# A nanobody against a DUF6457 domain-containing protein

Let us begin with the starting design, a nanobody of 118 residues, and how it sits on its target, a DUF6457 domain-containing protein from Actinomycetes. Every structure and binding outcome here is computed, not measured.

Target sequence: MTASDDTGVPVPETPLDTWVRALATELGVDPAVVDVAGLLDVARDAAHGVARPATPLTTFLLGYAVATGTVGLDEAMRRTSALAAGWQERSGALGGTGA

Starting nanobody: QVQLQESGGGLVQAGGSLRLSCAGSGRLSSEYILAWFRQAPGKEREFVSSIDDILELIVYRDSVKGRFTIARDNAANAVYLQMNSLKPEDTAVYYCAAGRSYKRFDYWGQGTQVTVSS

Computed backbone of the complex, before any changes:
């Protein structure tokens, strides 16, 4: 099968969009600021590169950094995925110099 | 590099059950999110269920939760959808999909028809 456009159907909205809208309403935030699919992809990178328990910590830090104006969401996600992808090597696989 | 092939569709009475299967011709490694979508005539394709081994996450569309069960069999290189308590509104073509991103599923099967008669 060639590229996905052979099926002719765009990918539908993400599986958690309903939850995110409800939570955003409850917390009084604009749900449009949330990139659900992108955040799930970052969570996959963190789980794979670091550990599954790292995922909620990662998404919290991303939200915090964006809310404080330190970095935009897209850039924060890119930096986070890159760090997670190299984490095993960076965290001590190369030298074991300690914690 | 993955081809997907659905089977198990058919005609069933309301309240009945069907089990859909989706076999991969390339390796469906744990990095793939595997999902089922469906499309009824005149409607947009909609999400039904997904399974993601990386996040240990299974998601269901609200209208099928408790009735449908997704399962992955890595040894068989397959994903299944057990559909119980079927309703006429479940009538659709069901598609298997695989991708590495929640933004896009790269590989799709041809679909299998499920028809639920009242």
């Amino acid at each position: 099968m060639t590229a996905s456009d052979d099926t002719g159907v765009p990918v539908p909205e993400t599986p958690l969009d309903t939850w995110v809208r409800a939570l955003a309403t409850e917390l009084g935030v604009d749900p449009a600021v949330v990139d659900v699919a992108g955040l799930l992809d970052v969570a996959r990178d963190a789980a794979h590169g670091v550990a599954r328990p790292a995922t909620p910590l990662t998404t919290f830090l991303l939200g915090y950094a964006v809310a404080t104006g330190t970095v935009g969401l897209d850039e924060a996600m890119r930096r986070t995925s890159a760090l997670a992808a190299g984490w095993q090597e960076r965290s001590g696989a190369l030298g074991g110099t300690g914690a | 590099q993955v081809q997907l092939q659905e089977s198990g569709g058919g005609l069933v009475q309301a309240g009945g059950s069907l089990r859909l299967s989706c076999a991969g011709s390339g390796r469906l490694s744990s990095e793939y999110i595997l999902a089922w979508f469906r499309q009824a005539p005149g409607k947009e394709r909609e999400f039904v269920s997904s399974i993601d081994d990386i996040l240990e996450l299974i998601v269901y569309r609200d209208s099928v939760k408790g009735r449908f069960t997704i399962a992955r069999d890595n040894a068989a290189n397959a994903v299944y959808l057990q559909m119980n308590s079927l309703k006429p509104e479940d009538t659709a073509v069901y598609y298997c999909a695989a991708g590495r991103s929640y933004k896009r599923f790269d590989y799709w099967g041809q679909g299998t028809q499920v028809t639920v008669s009242s």

We number sequentially along each chain, without an antibody scheme. The nanobody gathers around the target's helical R44, with I33, I54, L55 and Y102 packed against it and D52 forming a salt bridge. To one side, CDR2 meets the target's R52; to the other, CDR3 meets its D35, A37 and D41. Framework residues rest on the target's N-terminal stretch.

Each round edits the nanobody and compares the result with the best design so far, the reference.

Round 1. We begin with D53Q+L55Y in CDR2. D53 has a backbone hydrogen bond with the target's R52, and L55 packs on its A43 and R44. If we introduce this pair, the prediction is much looser binding. No reliable pose emerges. Tyrosine may be too bulky for the leucine's place, though the lost charge at 53 could also matter.

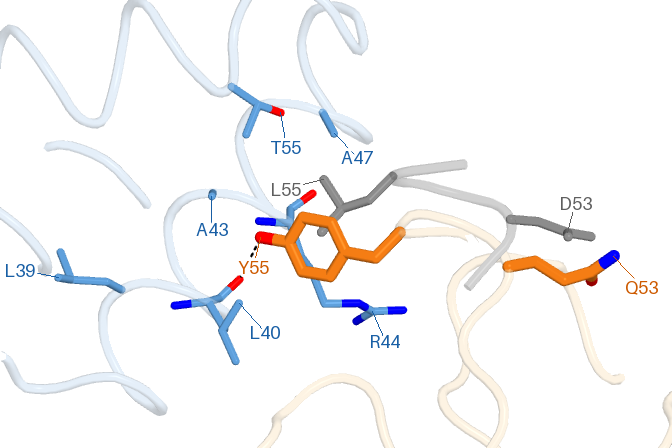
D53Q+L55Y near target A43, R44 and A47, with old side chains gray, new ones orange and target residues blue. Throughout, dashed lines are the polar contacts of just the one model drawn; the text counts only contacts that most of the models share.

Round 2. Next is L55D+S101G, replacing that same leucine and a CDR3 serine that hydrogen-bonds to the target's D41. Applied to this binder, the pair is predicted to be strongly detrimental, and its placement is uncertain. Aspartate brings charge to a nonpolar contact and glycine removes a hydroxyl; either could be costly.

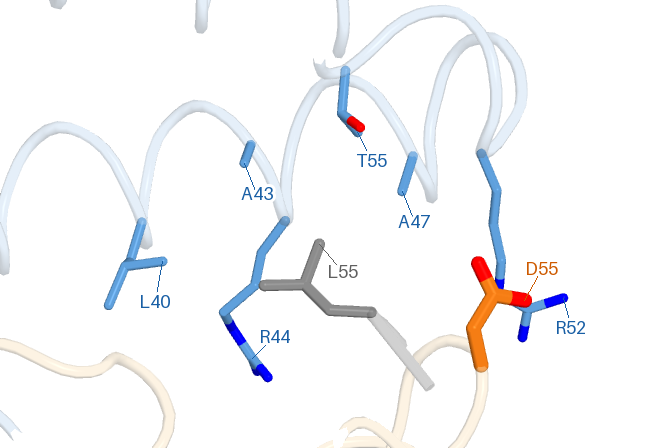
L55D, laid onto the earlier design's pose, beside target L40, A43 and R44.

Round 3. L55N+Y102M changes the leucine along with Y102, which lies across the target's A37, L40 and R44 and has a backbone hydrogen bond with D41. So, variant versus reference: the variant is expected to bind far more weakly. We get no trustworthy pose, plausibly because packing around the target's R44 suffers from both sides.

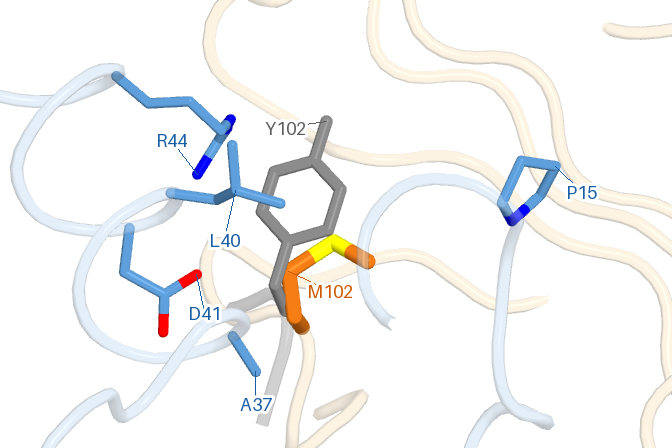
Y102M among target A37, L40, D41 and R44.

Round 4. Now take E56G+R104K. In CDR2, E56 packs and forms a salt bridge with the target's R52; in CDR3, R104 only grazes its V11. With these edits, we see tighter predicted binding, and this becomes the reference. G56 hardly reaches the target's R52, while K104 settles against its D5. Lysine suits that acidic neighbor and glycine may relax the loop, but we cannot divide the credit.

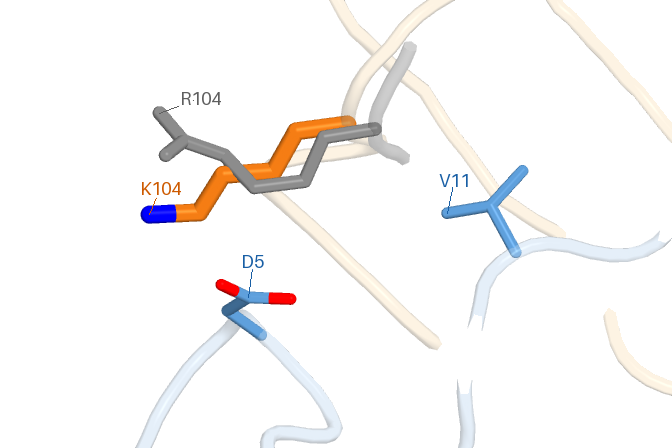
R104K with target D5 and V11.

Round 5. L55K+S101G again replaces the leucine on the target's A43 and R44 and the serine bonded to its D41. The pair is predicted to be very damaging to binding. There is no dependable pose. Lysine would put positive charge beside the target's R44, although the missing serine hydroxyl clouds that explanation.

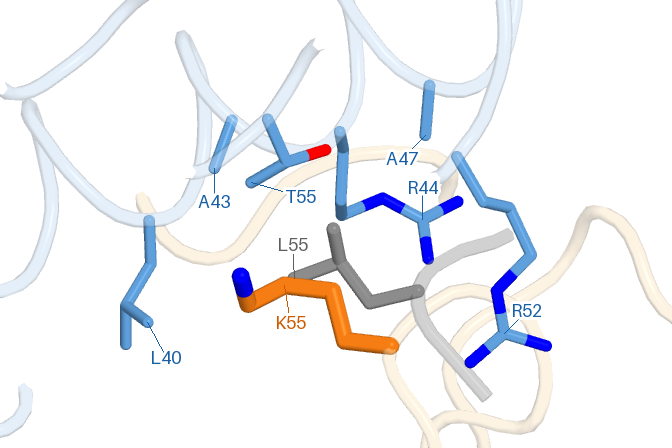
L55K near target A43, R44 and R52.

Round 6. S101F+D106N changes the serine bonded to the target's D41 and a CDR3 aspartate with no lasting contact. Against the reference, the variant is modelled to bind more weakly. F101 packs on the target's D41 and K103 gains a backbone hydrogen bond there, but K104 leaves the target's D5 and N106 stays uninvolved. A phenyl ring is probably a poor substitute for a hydroxyl beside a carboxylate.

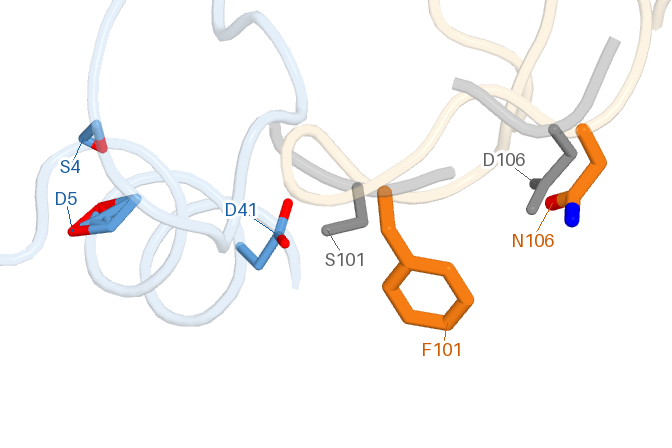
S101F+D106N with target S4, D5 and D41.

Round 7. In K104R+F105Y, the old CDR3 residues rest on the target's D5 and V11, respectively. If we introduce these edits, predicted binding holds steady, and we keep the reference. R104 shifts to the target's G8, while Y105 stays on V11 and adds a backbone-to-backbone hydrogen bond with V9. This stretch of the target seems to accept several arrangements.

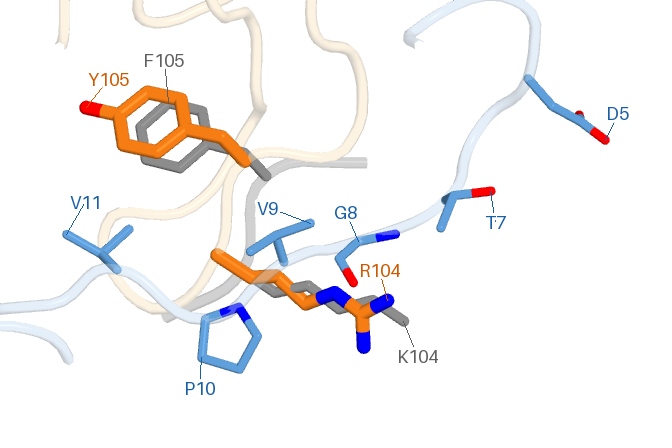
K104R+F105Y along target D5, G8, V9 and V11.

Round 8. Consider I54T+K104T. I54 packs on the target's R44 and has a backbone hydrogen bond with R52, while K104 lies against its D5. Here the edits are predicted to be detrimental. T54 keeps the target's R44 and hydrogen-bonds to H48, but loses the bond with R52. T104 just brushes the target's G8 and V9, and framework F47 comes off its P15. The new polar contact apparently cannot repay these losses.

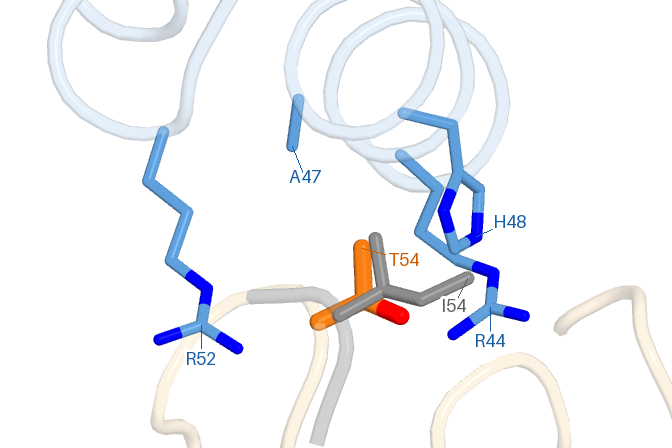
I54T among target R44, H48 and R52.

Round 9. K103T+D106E alters K103, which forms a salt bridge with the target's D35 and packs on A37, and D106, which has no regular partner. So, variant versus reference: the variant is predicted to bind more weakly. T103 keeps only the target's A37, and E106 finds no partner either. Losing positive charge near an acidic patch is a likely cause.

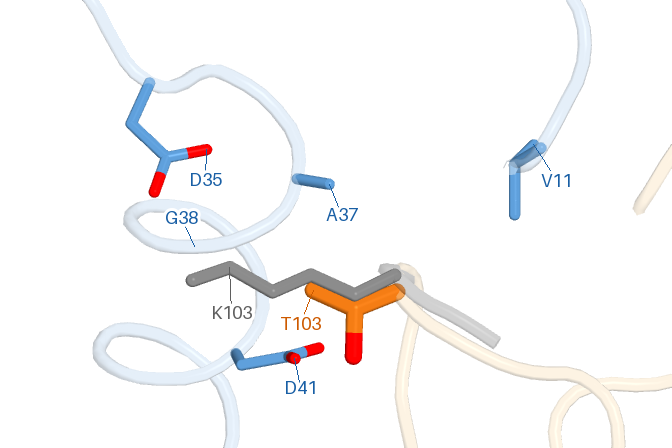
K103T near target D35, A37 and D41.

Round 10. Next comes G56R+R100K. G56 scarcely meets the target's R52, and R100 in CDR3 has a backbone hydrogen bond with its R44. With this pair, we expect steady binding, so the reference stands. K100 preserves the bond, as suits a backbone contact, while K104 leaves the target's D5. R56 packs on the target's R52, where added contact and charge repulsion may cancel.

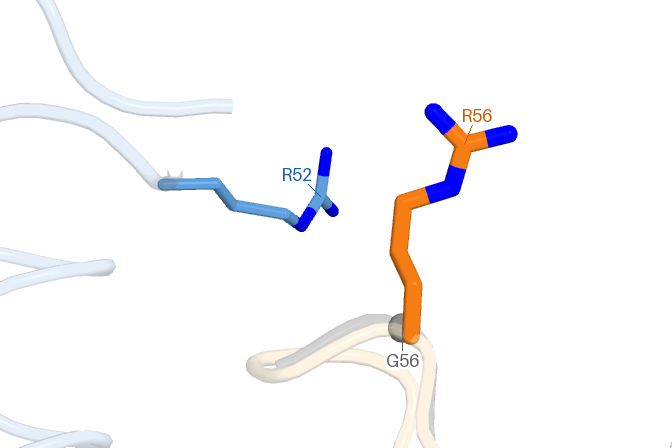
G56R beside target R52.

Round 11. L57M+F105Y changes a CDR2 leucine that lightly touches the target's L16 and the phenylalanine on its V11. Applied to this binder, the pair is predicted to be beneficial, and we carry it forward as the reference. M57 now packs on the target's L16 and Y105 stays on V11, though K104 releases D5. Flexible methionine may reach that hydrophobic surface better. F105Y brought no net gain in round 7, which points toward M57 without isolating it.

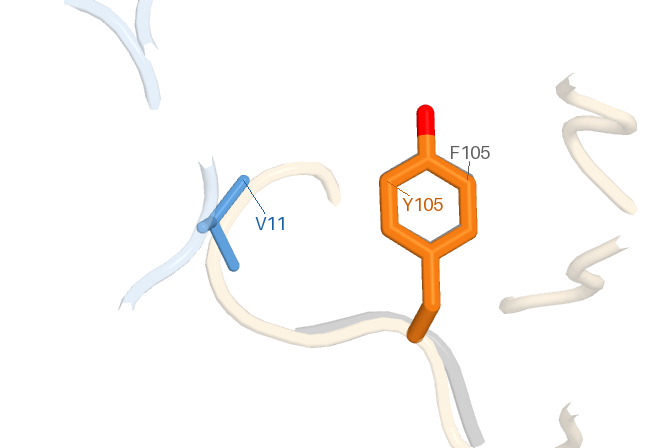
F105Y next to target V11.

Round 12. I54E+L55P replaces neighbors that both pack on the target's R44, with I54 also bonded to its R52 and L55 also on its A43. Compared with the reference, the variant is expected to bind far more weakly, and no convincing pose appears. Glutamate might seem attractive among arginines, but it sacrifices hydrophobic surface, and proline may distort the loop.

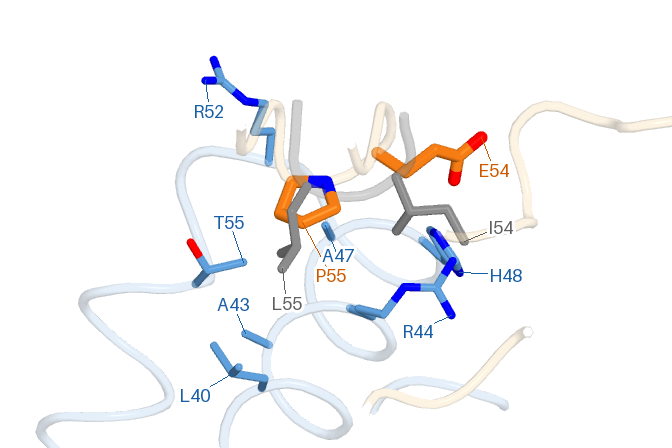
I54E+L55P near target A43, R44, H48 and R52.

Round 13. Y32H+L55V pairs a CDR1 tyrosine that has no steady contact with the leucine on the target's A43 and R44. If we introduce these edits, we see looser predicted binding. H32 stays uninvolved, and V55 retains the leucine's partners. Elsewhere, I54, V59 and W108 pick up the target's H48, L16 and V9, respectively. The contacts do not explain the decline, though shorter valine may fill the space less well.

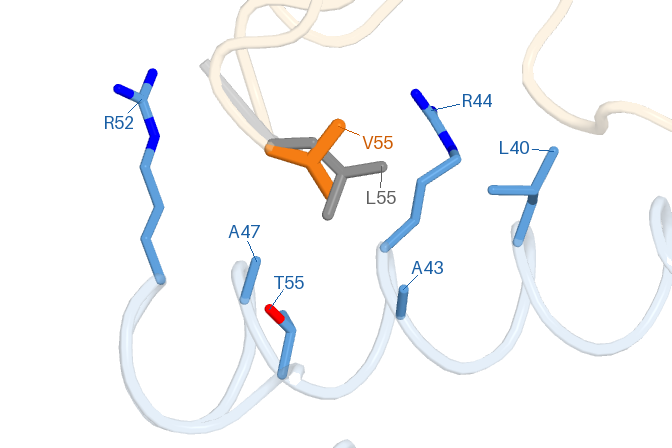
L55V against target L40, A43 and R44.

Round 14. In I33T+L55A, both old residues, one in CDR1 and one in CDR2, press on the target's R44. This combination is predicted to be severely detrimental, leaving no well-defined pose. Both edits shrink hydrophobic side chains, probably stripping support from the arginine's long aliphatic stem.

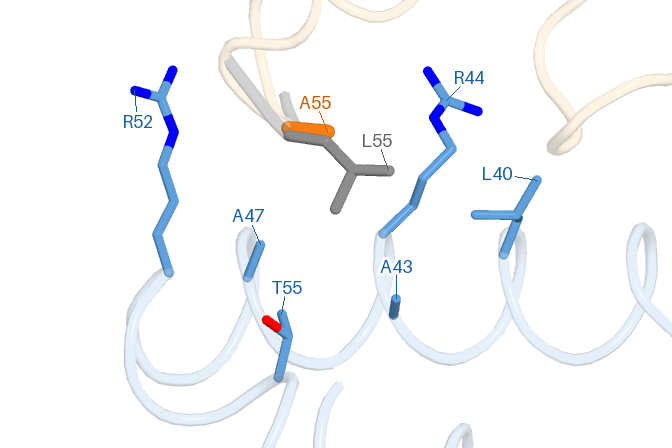
L55A, laid onto the earlier design's pose, near target A43 and R44.

Round 15. Now E31D+Y107L. E31 in CDR1 has a backbone hydrogen bond with the target's R44, and Y107 in CDR3 has no persistent contact. So, variant versus reference: they are predicted to bind about the same, and the reference stays. D31 keeps the bond and L107 remains uninvolved, which suggests that neither original side chain is essential.

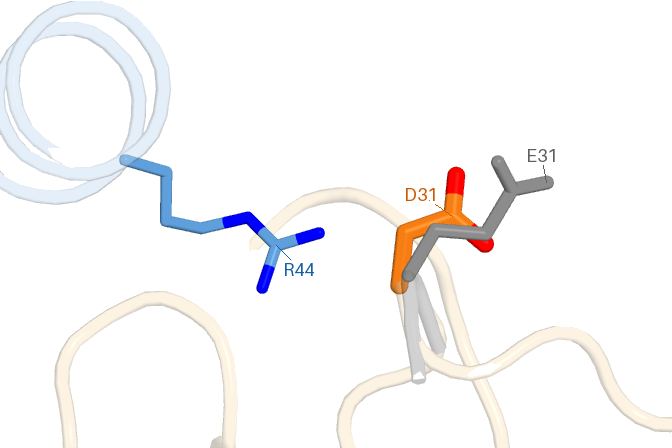
E31D beside target R44.

Round 16. For K103Y+D106I, the reference has K103 on the target's A37, no longer with a steady salt bridge, and D106 without a partner. With these edits, the prediction is much looser binding, and the pose is unreliable. Tyrosine may crowd the site and removes positive charge near acidic residues, while isoleucine could disturb CDR3 itself.

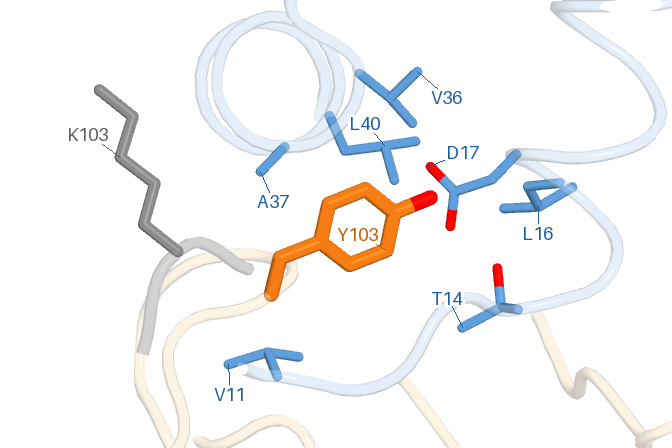
K103Y, laid onto the earlier design's pose, near target L16, V36 and A37.

Round 17. G56K+K103E changes the glycine that skims the target's R52 and the lysine on its A37. The pair is predicted to be detrimental to binding. Both new residues pack on those partners, but K56 sits near the positive R52, and E103 near the target's negative D35 and D41. D53 also loses its bond with the target's R52. Since arginine at 56 was tolerated in round 10, the charge reversal at 103 is the stronger suspect.

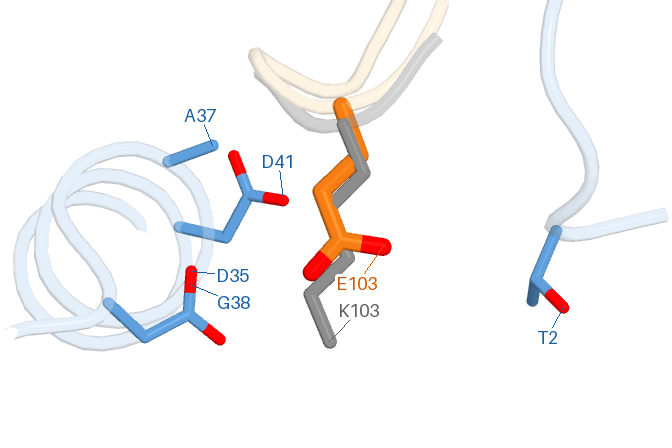
K103E near target D35, A37 and D41.

Round 18. G56I+S101N replaces the glycine beside the target's R52 and the serine bonded to its D41. Against the reference, the variant is modelled to bind far more weakly. I56 packs on the target's R52, but N101 hardly contacts its D41. The lost hydrogen bond may matter, as may a branched residue constraining CDR2; we cannot separate them.

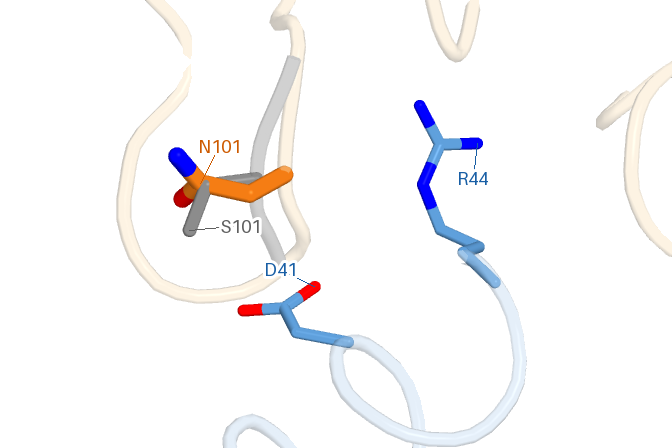
S101N with target D41 and R44.

The best design is therefore the one from round 11, carrying E56G+L57M+R104K+F105Y. It is predicted to bind far better than the start, with moderate confidence in the modelled interface.

Final nanobody: QVQLQESGGGLVQAGGSLRLSCAGSGRLSSEYILAWFRQAPGKEREFVSSIDDILGMIVYRDSVKGRFTIARDNAANAVYLQMNSLKPEDTAVYYCAAGRSYKKYDYWGQGTQVTVSS

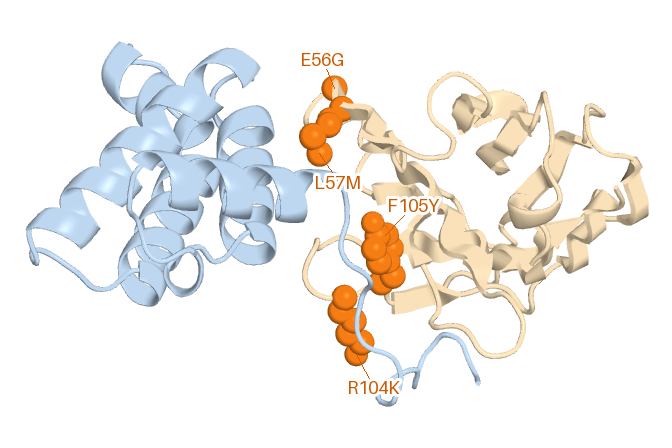
The whole final complex, with the target pale blue, the nanobody pale orange and side chains that differ from the start as orange spheres.

So what does this target want? Because the edits come in pairs, our preferences for single positions are inferences. The predictions favor surrounding the target's R44 with the nanobody's hydrophobic I33, I54 and L55, aromatic Y102 and acidic D52. Leucine at 55 is the clearest preference: every variant replacing it fares worse, and only the one with valine keeps a credible pose.

Facing the target's acidic D35 and D41, the predictions favor a small hydrogen-bonding serine at 101 and a lysine at 103. At the margins, they favor methionine at 57 against the target's L16, an aromatic ring at 105 against its V11, and glycine at 56, though arginine is tolerated there. Positions 31, 100 and 104 appear to accept similar side chains of the same charge.

They argue against polar, bulky or shortened replacements in the hydrophobic cluster, against giving up the hydroxyl at 101, and against negative charge at 103. Keeping D106 is also prudent: it has no steady target contact, yet every variant that changes it is predicted to bind more weakly.